The target is a cyclic diguanosine monophosphate-binding protein from Alteromonadales, or possibly one domain of it. The site is a surface made mostly of strands, where several acidic side chains lie among small polar and hydrophobic ones.

Target sequence: MQERRQFTRIIYRTPATLNYQGVDYSAELLDLSLKGALIKKPSNWPAACDLDISATLSFQLSSSDIEIEMLVALAHVENSQLGLRCEQIEIDSVTHLKRLIELNMGDEEELYRELEHLSGLAD

The binder is a nanobody, numbered sequentially along its chain, and starts as: QVQLVESGGALVQPGGSLRLSCAASGFTFSSYRMRWYRQAPGKEREWVAGIGKSGYIKSYEDSVEGRFTISRDDARNTVYLQMNSLKPEDTAVYYCAAVLPSYTGPRIIYWGQGTQVTVSS

Predicted complex (target, then binder):
């Protein structure tokens, strides 16, 4: 059964970098949720790739030097997009992401629990 | 101005251990992601391990995972590669690289000159 839970999706379009197996790919972040991210497929993305392989996604918050870094896994490939499942969030990034998402969600207790899980603090 | 100097490469028996160091200068070390690559004779350079700016996120090429550990010490501007259970196929010149994130243009990558690791029985 495919999980289809709806979390607050933050539409957040910014240049991003996906590091996959040691290679940096220039990408564009399209949206972000507590469970993952959607990016435009990099122009030089390999024709064959393995799902569930870990990669590192990073991007800057708009109009700042604040960088978000996340450990992700390839979840699916569609048309010109990659779906990424979030596995961990860099510890310094958690604070910034939590604040960004809080402004878009009404349930702070649920947000806190999910961010702790993604940051590895609950592990 | 920018320098990355690797050290610690040596000749070692299979099953042995080595710790490589890469001392950095000429840039703000804490702003850079650090990586190790290696190149065996006649082969293309391959990625070995990477570590994020804070040191929390680490990643490894499949054949070295469980045997190698990357770490960084920002107080000393140094990145390390602890290599255990060394095998002959680990023989290579090992390079460290410093990567400055760039989201709107070409990424800046600085390279060290390399240190030779030889694993032979």
């Amino acid at each position: 059964m495919q999980e289809r839970r709806q979390f607050t999706r933050i539409i957040y379009r910014t240049p991003a970098t996906l590091n996959y197996q040691g290679v940096d790919y220039s990408a564009e972040l399209l949206d972000l949720s507590l469970k993952g991210a959607l990016i435009k497929k990099p122009s030089n993305w390999p024709a064959a790739c393995d799902l569930d392989i870990s990669a590192t996604l990073s991007f800057q918050l708009s109009s700042s030097d604040i960088e978000i870094e996340m450990l992700v896994a390839l979840a699916h490939v569609e048309n010109s997009q990659l779906g990424l499942r979030c596995e961990q969030i860099e510890i310094d990034s958690v604070t910034h992401l939590k604040r960004l998402i809080e402004l878009n969600m009404g349930d702070e207790e649920e947000l806190y629990r999910e961010l702790e899980h993604l940051s590895g603090l609950a592990d | 101005q920018v320098q990355l100097v690797e050290s610690g490469g040596a000749l070692v028996q299979p099953g042995g251990s080595l710790r490589l160091s890469c001392a950095a200068s000429g840039f703000t070390f804490s702003s850079y992601r650090m990586r190790w690559y290696r190149q065996a004779p006649g082969k293309e350079r391959e990625w070995v391990a990477g570590i994020g700016k804070s040191g929390y996120i680490k990643s490894y090429e499949d054949s070295v995972e469980g045997r190698f550990t990357i770490s960084r010490d920002d107080a000393r501007n140094t990145v390390y590669l602890q290599m255990n259970s060394l095998k002959p196929e680990d023989t290579a010149v090992y390079y460290c690289a410093a990567v400055l994130p760039s989201y709107t243009g070409p990424r800046i990558i600085y390279w060290g000159q390399g240190t030779q690791v030889t694993v032979s029985s």

All structures and binding effects described here are computed, and none has been measured. Each step tests a variant of the working design, the best one so far.

In the starting model, the nanobody's CDR1 forms salt bridges from Arg33 to target Glu67 and Glu69, and from Arg35 to target Asp24. CDR2 sits near target Glu90, while CDR3 reaches the strands around target Ala16 and Ser58. Framework residues Tyr37 and Trp47 meet the target loop at Gln21 and Gly22.

The first step changes Ser54 to Arg in CDR2, and it is expected to hurt. Serine hydrogen-bonds to target Glu90, whereas the arginine variant has no reliable modelled placement. Losing that short hydrogen bond may matter here, and a nearby acid is no guarantee that a positive charge will pay.

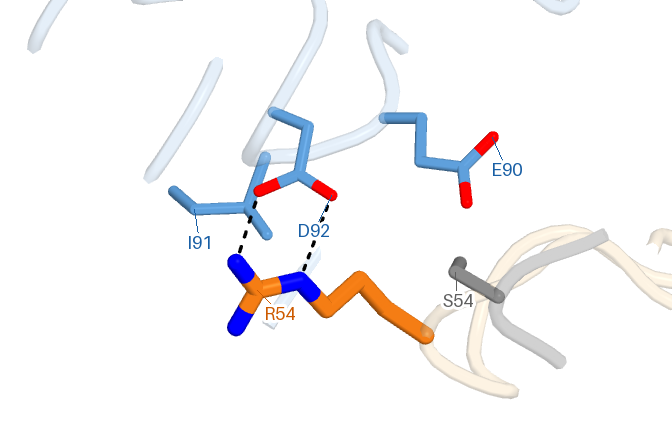
Ser54 to Arg near target Glu90, Ile91 and Asp92, with the old side chain gray, the new one orange and target residues blue. In every panel, a dashed line is a polar contact in that particular model; the discussion ignores those that don't recur across predictions.

Changing Tyr56 to Leu, also in CDR2, is expected to hurt badly. Tyrosine rests against target Glu90 and hydrogen-bonds to the backbone of target Ser119. The variant's position is uncertain, but leucine lacks the broad, flat ring that probably suits this spot.

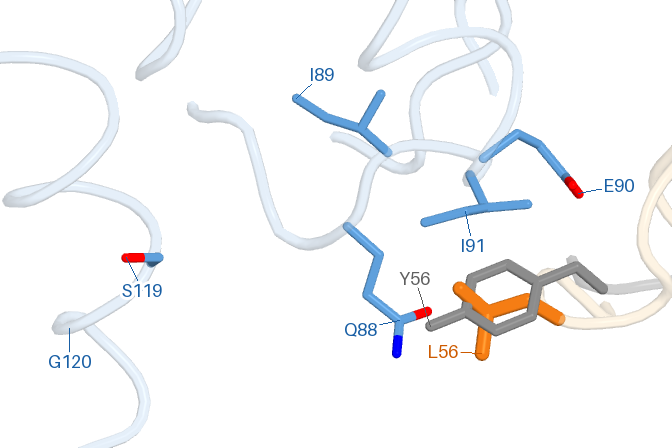
Tyr56 to Leu, with target Glu90, Ile91 and Ser119.

Two CDR2 changes come together, Ser54 to Lys and Ile57 to Val, and the expected loss is large. Lysine replaces the hydroxyl that bonds to target Glu90, and valine shortens a side chain lying against target Glu69, Met70, Leu71 and Glu90. No dependable complex emerges, and the blame cannot be divided between them.

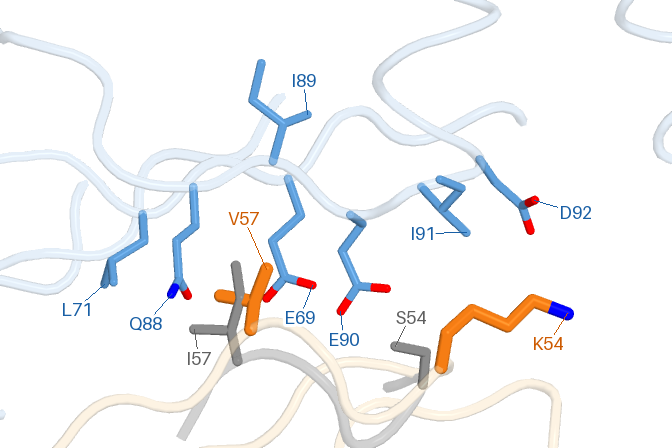
Ser54 to Lys and Ile57 to Val, with target Glu69, Leu71 and Glu90.

In CDR3, Tyr103 to Phe is expected to hurt. The tyrosine covers target Pro15, Ala16, Phe59 and Gln60, and hydrogen-bonds to target Ser58 and Glu67. Phenylalanine removes only the hydroxyl, which suggests that this group helps anchor the ring, although the variant cannot be placed with confidence.

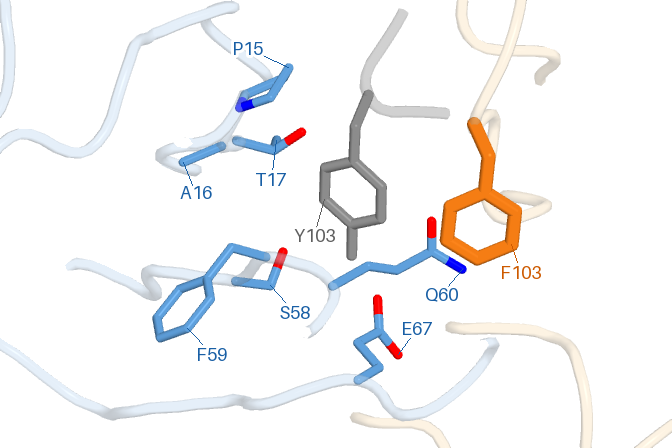
Tyr103 to Phe, laid onto the earlier design's pose, with target Ser58, Phe59 and Glu67.

Back in CDR2, Tyr56 to Pro is expected to do severe harm. The ring that lay on target Glu90 is gone, and the model settles on no clear arrangement. Proline also restricts the backbone and removes its amide hydrogen, so it may distort the loop.

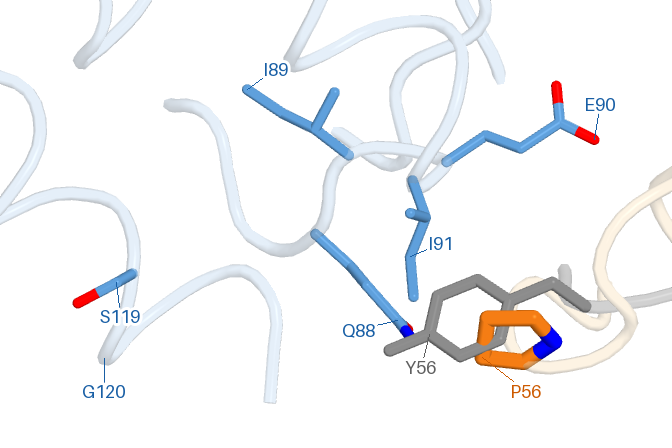
Tyr56 to Pro, with target Gln88, Glu90 and Ser119.

Arg107 to Asn in CDR3 is expected to help. Arginine hydrogen-bonds to target Thr17 and Ser26 and leans on target Asp24 without forming a salt bridge. Asparagine trades these contacts for a hydrogen bond to that aspartate. A short amide may be easier to hold in place than a long, flexible chain, though the contacts alone do not explain the gain. Asn107 joins the working design.

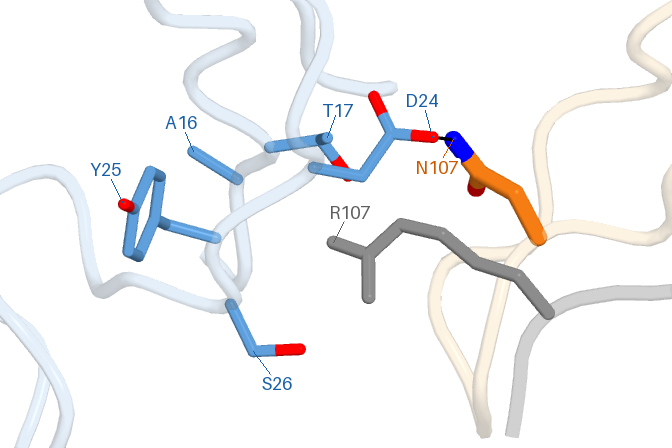
Arg107 to Asn, with target Thr17, Asp24 and Ser26.

Changing Gly52 to Tyr in CDR2 is expected to hurt greatly. Glycine only grazes target Glu69 and Glu90, and the tyrosine variant yields no trustworthy complex. The space beside these acids is probably too small for an aromatic ring.

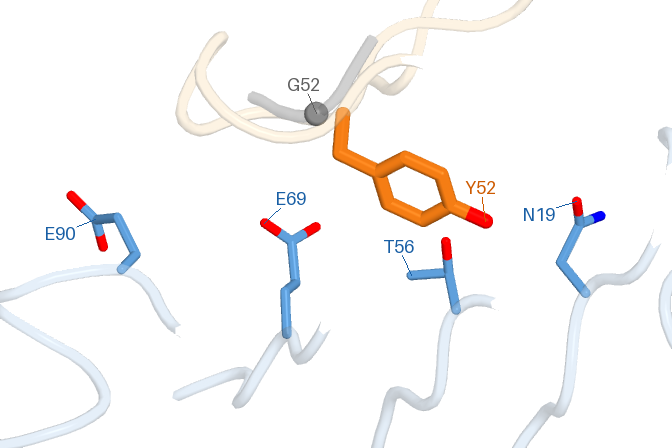
Gly52 to Tyr, with target Thr56, Glu69 and Glu90.

The next step pairs Gly52 to Ser with Ser54 to Ala, and is expected to help. Ser52 takes over the hydrogen bond to target Glu90, while Ala54 rests against the same residue. The backbone of binder Tyr56 also gains a hydrogen bond to target Gln88. Moving the hydroxyl plausibly seats the loop better, but neither change is tested alone. Both are carried forward.

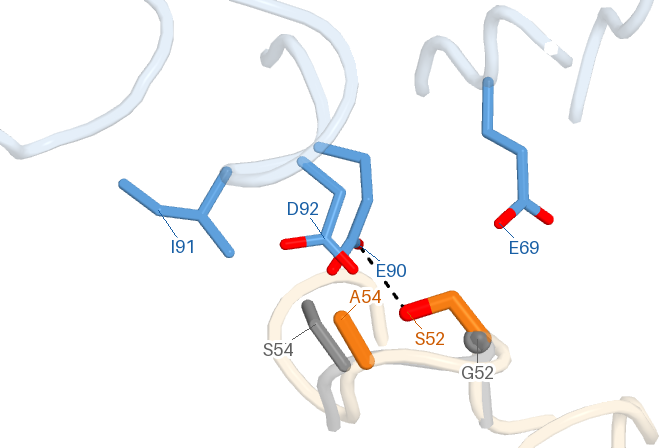
Gly52 to Ser and Ser54 to Ala, with target Glu69 and Glu90.

With Ile57 to Arg in CDR2, a large loss is expected. Isoleucine now contacts target Glu69, Met70, Leu71, Gln88 and Glu90, and its backbone hydrogen-bonds to the last of these. The variant has no convincing fit. Despite the acids around it, this patch seems to prefer compact hydrophobic packing to a long, charged chain.

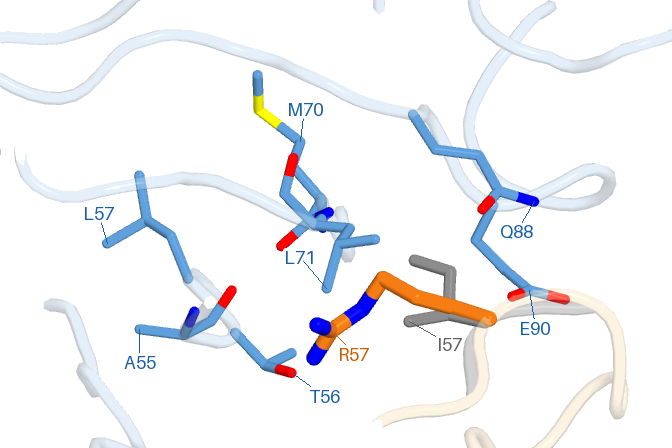
Ile57 to Arg, laid onto the earlier design's pose, with target Met70, Leu71 and Glu90.

In CDR1, Arg35 to Lys is expected to hurt badly. Arginine forms a salt bridge with target Asp24, and with lysine the binder's placement becomes uncertain. Since the charge is unchanged, the likely difference is arginine's longer reach and its flat guanidinium group, which can engage both oxygens of a carboxylate.

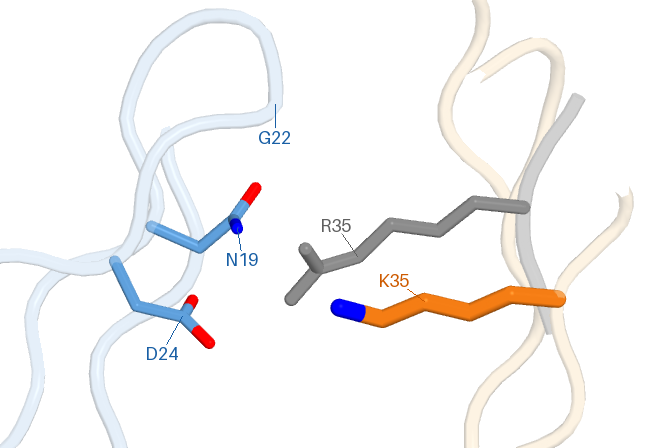
Arg35 to Lys, with target Asn19, Gly22 and Asp24.

Changing Ile57 to Thr carries a heavy expected cost. Threonine keeps isoleucine's branching but is shorter and more polar, so it probably covers target Met70 and Leu71 poorly. The modelled complex is too uncertain to confirm this.

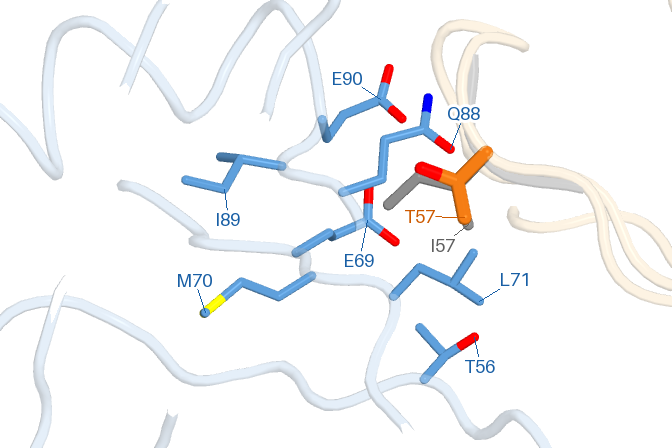
Ile57 to Thr, laid onto the earlier design's pose, with target Glu69, Met70 and Leu71.

Together, Ser52 to Gly and Tyr56 to Phe are expected to make little difference. The serine's hydrogen bond to target Glu90 disappears, as does the contact of binder Pro101 with target Glu67. In apparent compensation, the backbones of binder Lys53, Ala54 and Phe56 bond to target Glu90, and the new ring lies against target Gln88, Glu90, Ile91 and Ser119. This suggests that the ring matters more than the hydroxyl at position 56. The working design keeps Ser52 and Tyr56.

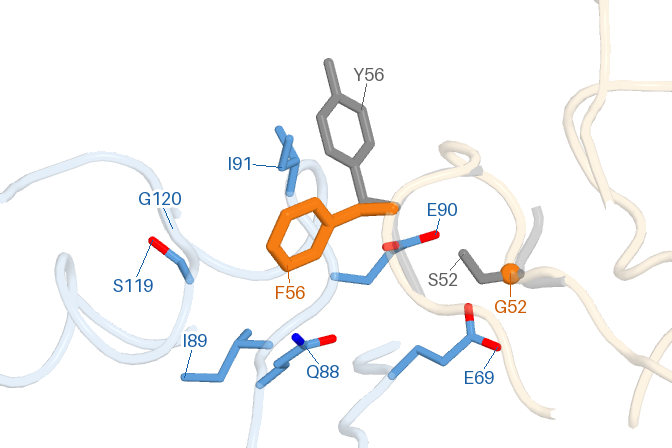
Ser52 to Gly and Tyr56 to Phe, with target Gln88, Glu90 and Ile91.

Tyr103 to Ser in CDR3 is expected to hurt. The ring's broad packing and the hydrogen bonds to target Ser58 and Glu67 give way to faint contact with target Pro15 and Gln60. A hydroxyl appears to be of little use here without the ring that carries it to its partners.

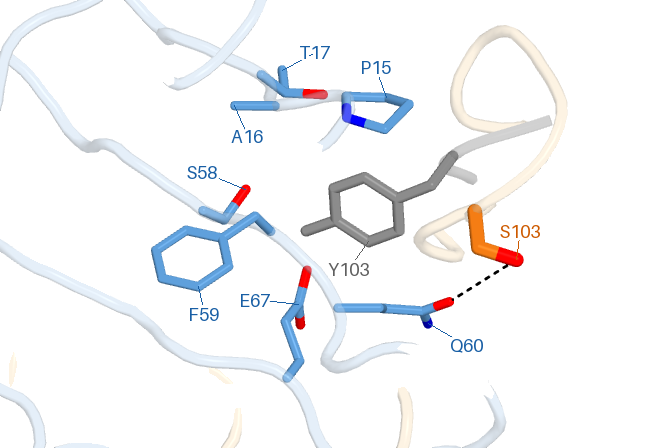
Tyr103 to Ser, with target Pro15, Ser58, Gln60 and Glu67.

Combining Arg35 to Ser with Ser52 to Arg is expected to hurt severely. The pair removes the side chains that bond to target Asp24 and Glu90, and no credible arrangement results. Serine cannot replace the salt bridge and arginine may crowd position 52, but their separate effects are unknown.

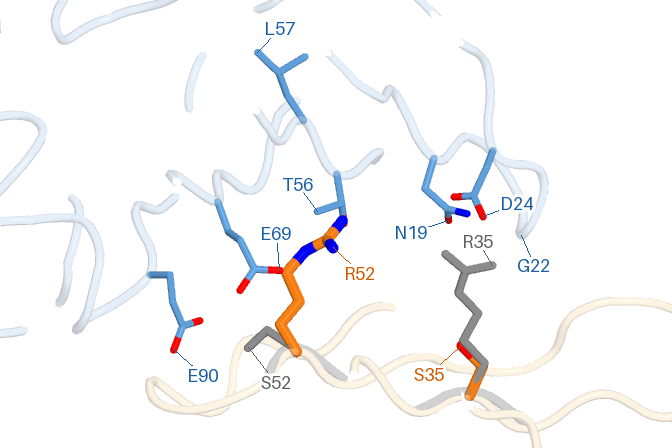
Arg35 to Ser and Ser52 to Arg, laid onto the earlier design's pose, with target Asp24, Glu69 and Glu90.

Ala54 to Arg in CDR2 is expected to be about neutral. Alanine touches only target Glu90, while arginine also reaches target Ile91 and forms a salt bridge with target Asp92. The cost of ordering and partly desolvating it may cancel that gain. Arginine was unfavorable here in the first step, and is perhaps tolerated now because Ser52 supplies the bond to target Glu90. Ala54 stays.

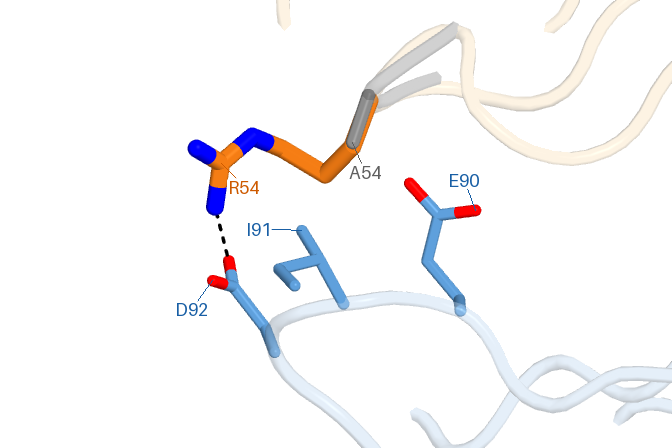
Ala54 to Arg, with target Glu90, Ile91 and Asp92.

In CDR3, changing Pro101 to Ile is expected to help. Proline lies against target Glu67, whereas isoleucine contacts target Thr17. Its branched hydrocarbon may suit the threonine's methyl group, and removing proline may also let the loop relax. Ile101 enters the working design.

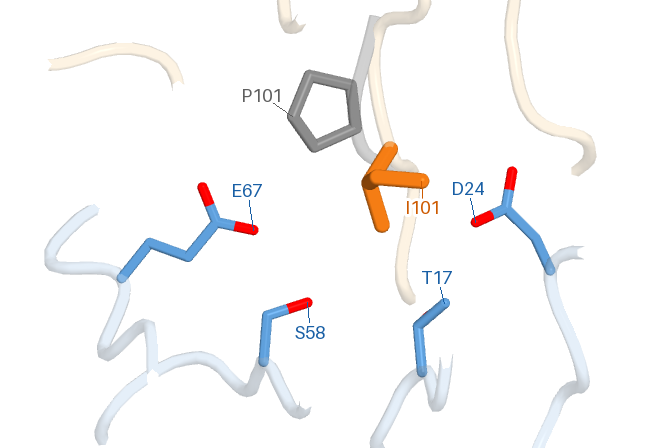
Pro101 to Ile, with target Thr17 and Glu67.

Arg33 to Asn in CDR1, made with Tyr103 to Trp in CDR3, is expected to hurt. Asparagine loses the salt bridges to target Glu67 and Glu69 and the hydrogen bond to target Ser58. Tryptophan keeps much of the tyrosine's packing and a bond to target Glu67, but not those to target Ser58 and Phe59. Either change could be responsible, and a regained bond from binder Asn107 to target Asp24 does not make up the loss.

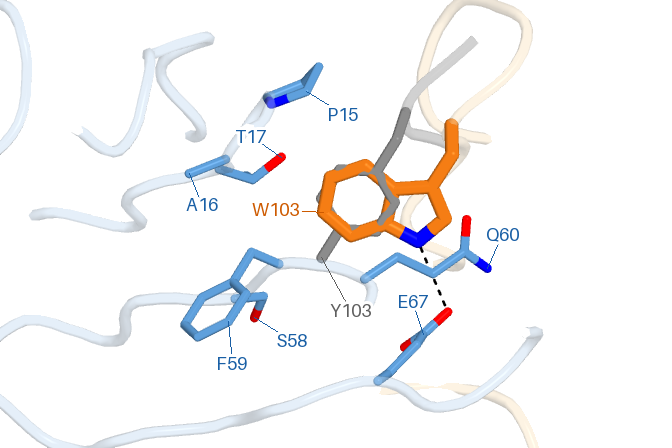
Tyr103 to Trp, with target Ser58, Phe59 and Glu67.

Pairing Arg35 to Gly with Ser52 to Thr is expected to hurt. Glycine gives up the salt bridge to target Asp24, while threonine keeps the hydrogen bond to target Glu90 and touches target Glu69. Binder Arg33 and Asn107 pick up the vacated aspartate, but Arg33 lets go of target Glu67, and CDR2 loses the Tyr56 bond to target Gln88 and the Ile57 contact with target Glu69. The interface seems to fill one gap by opening others, though neither change is isolated. Neither is kept.

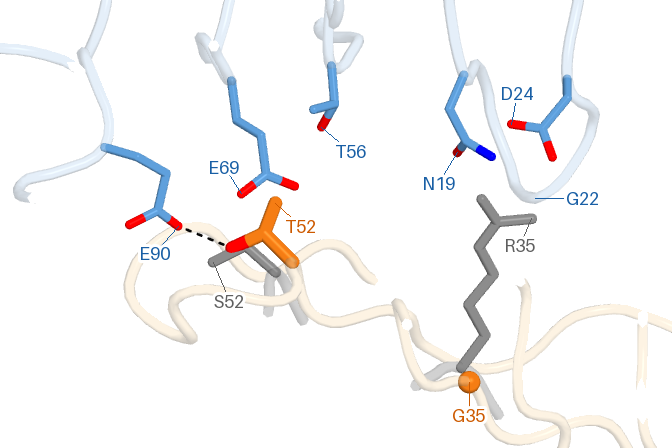
Arg35 to Gly and Ser52 to Thr, with target Asp24, Glu69 and Glu90.

The best design overall carries Gly52 to Ser, Ser54 to Ala, Pro101 to Ile and Arg107 to Asn. It is predicted to bind far better than the start, and its interface is modelled with confidence.

Final sequence: QVQLVESGGALVQPGGSLRLSCAASGFTFSSYRMRWYRQAPGKEREWVAGISKAGYIKSYEDSVEGRFTISRDDARNTVYLQMNSLKPEDTAVYYCAAVLISYTGPNIIYWGQGTQVTVSS

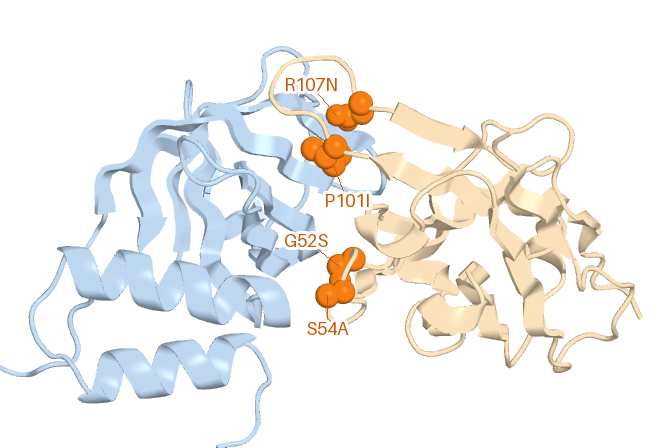
The whole final complex, with the target pale blue, the binder pale orange and the side chains that differ from the start as orange spheres.

The predictions favor a binder that meets this target's acids with well-placed arginines: Arg35 for target Asp24 and, on less direct evidence, Arg33 for target Glu67 and Glu69. In CDR3 they favor tyrosine at 103, offering both ring and hydroxyl around target Ser58, and isoleucine at 101 against target Thr17. Asparagine is preferred to arginine at 107, although it has no steady contact in the final model. Around target Glu90, they favor a small hydrogen-bond donor at binder position 52 paired with alanine at 54, an aromatic ring at 56, and isoleucine at 57 to cover target Met70 and Leu71.

The predictions argue against bulk at binder position 52, loss of the ring at 56, polar or charged side chains at 57, and even conservative replacements of Arg35 or Tyr103. Acidic as the site is, none of the positive charges added to CDR2 improves predicted binding.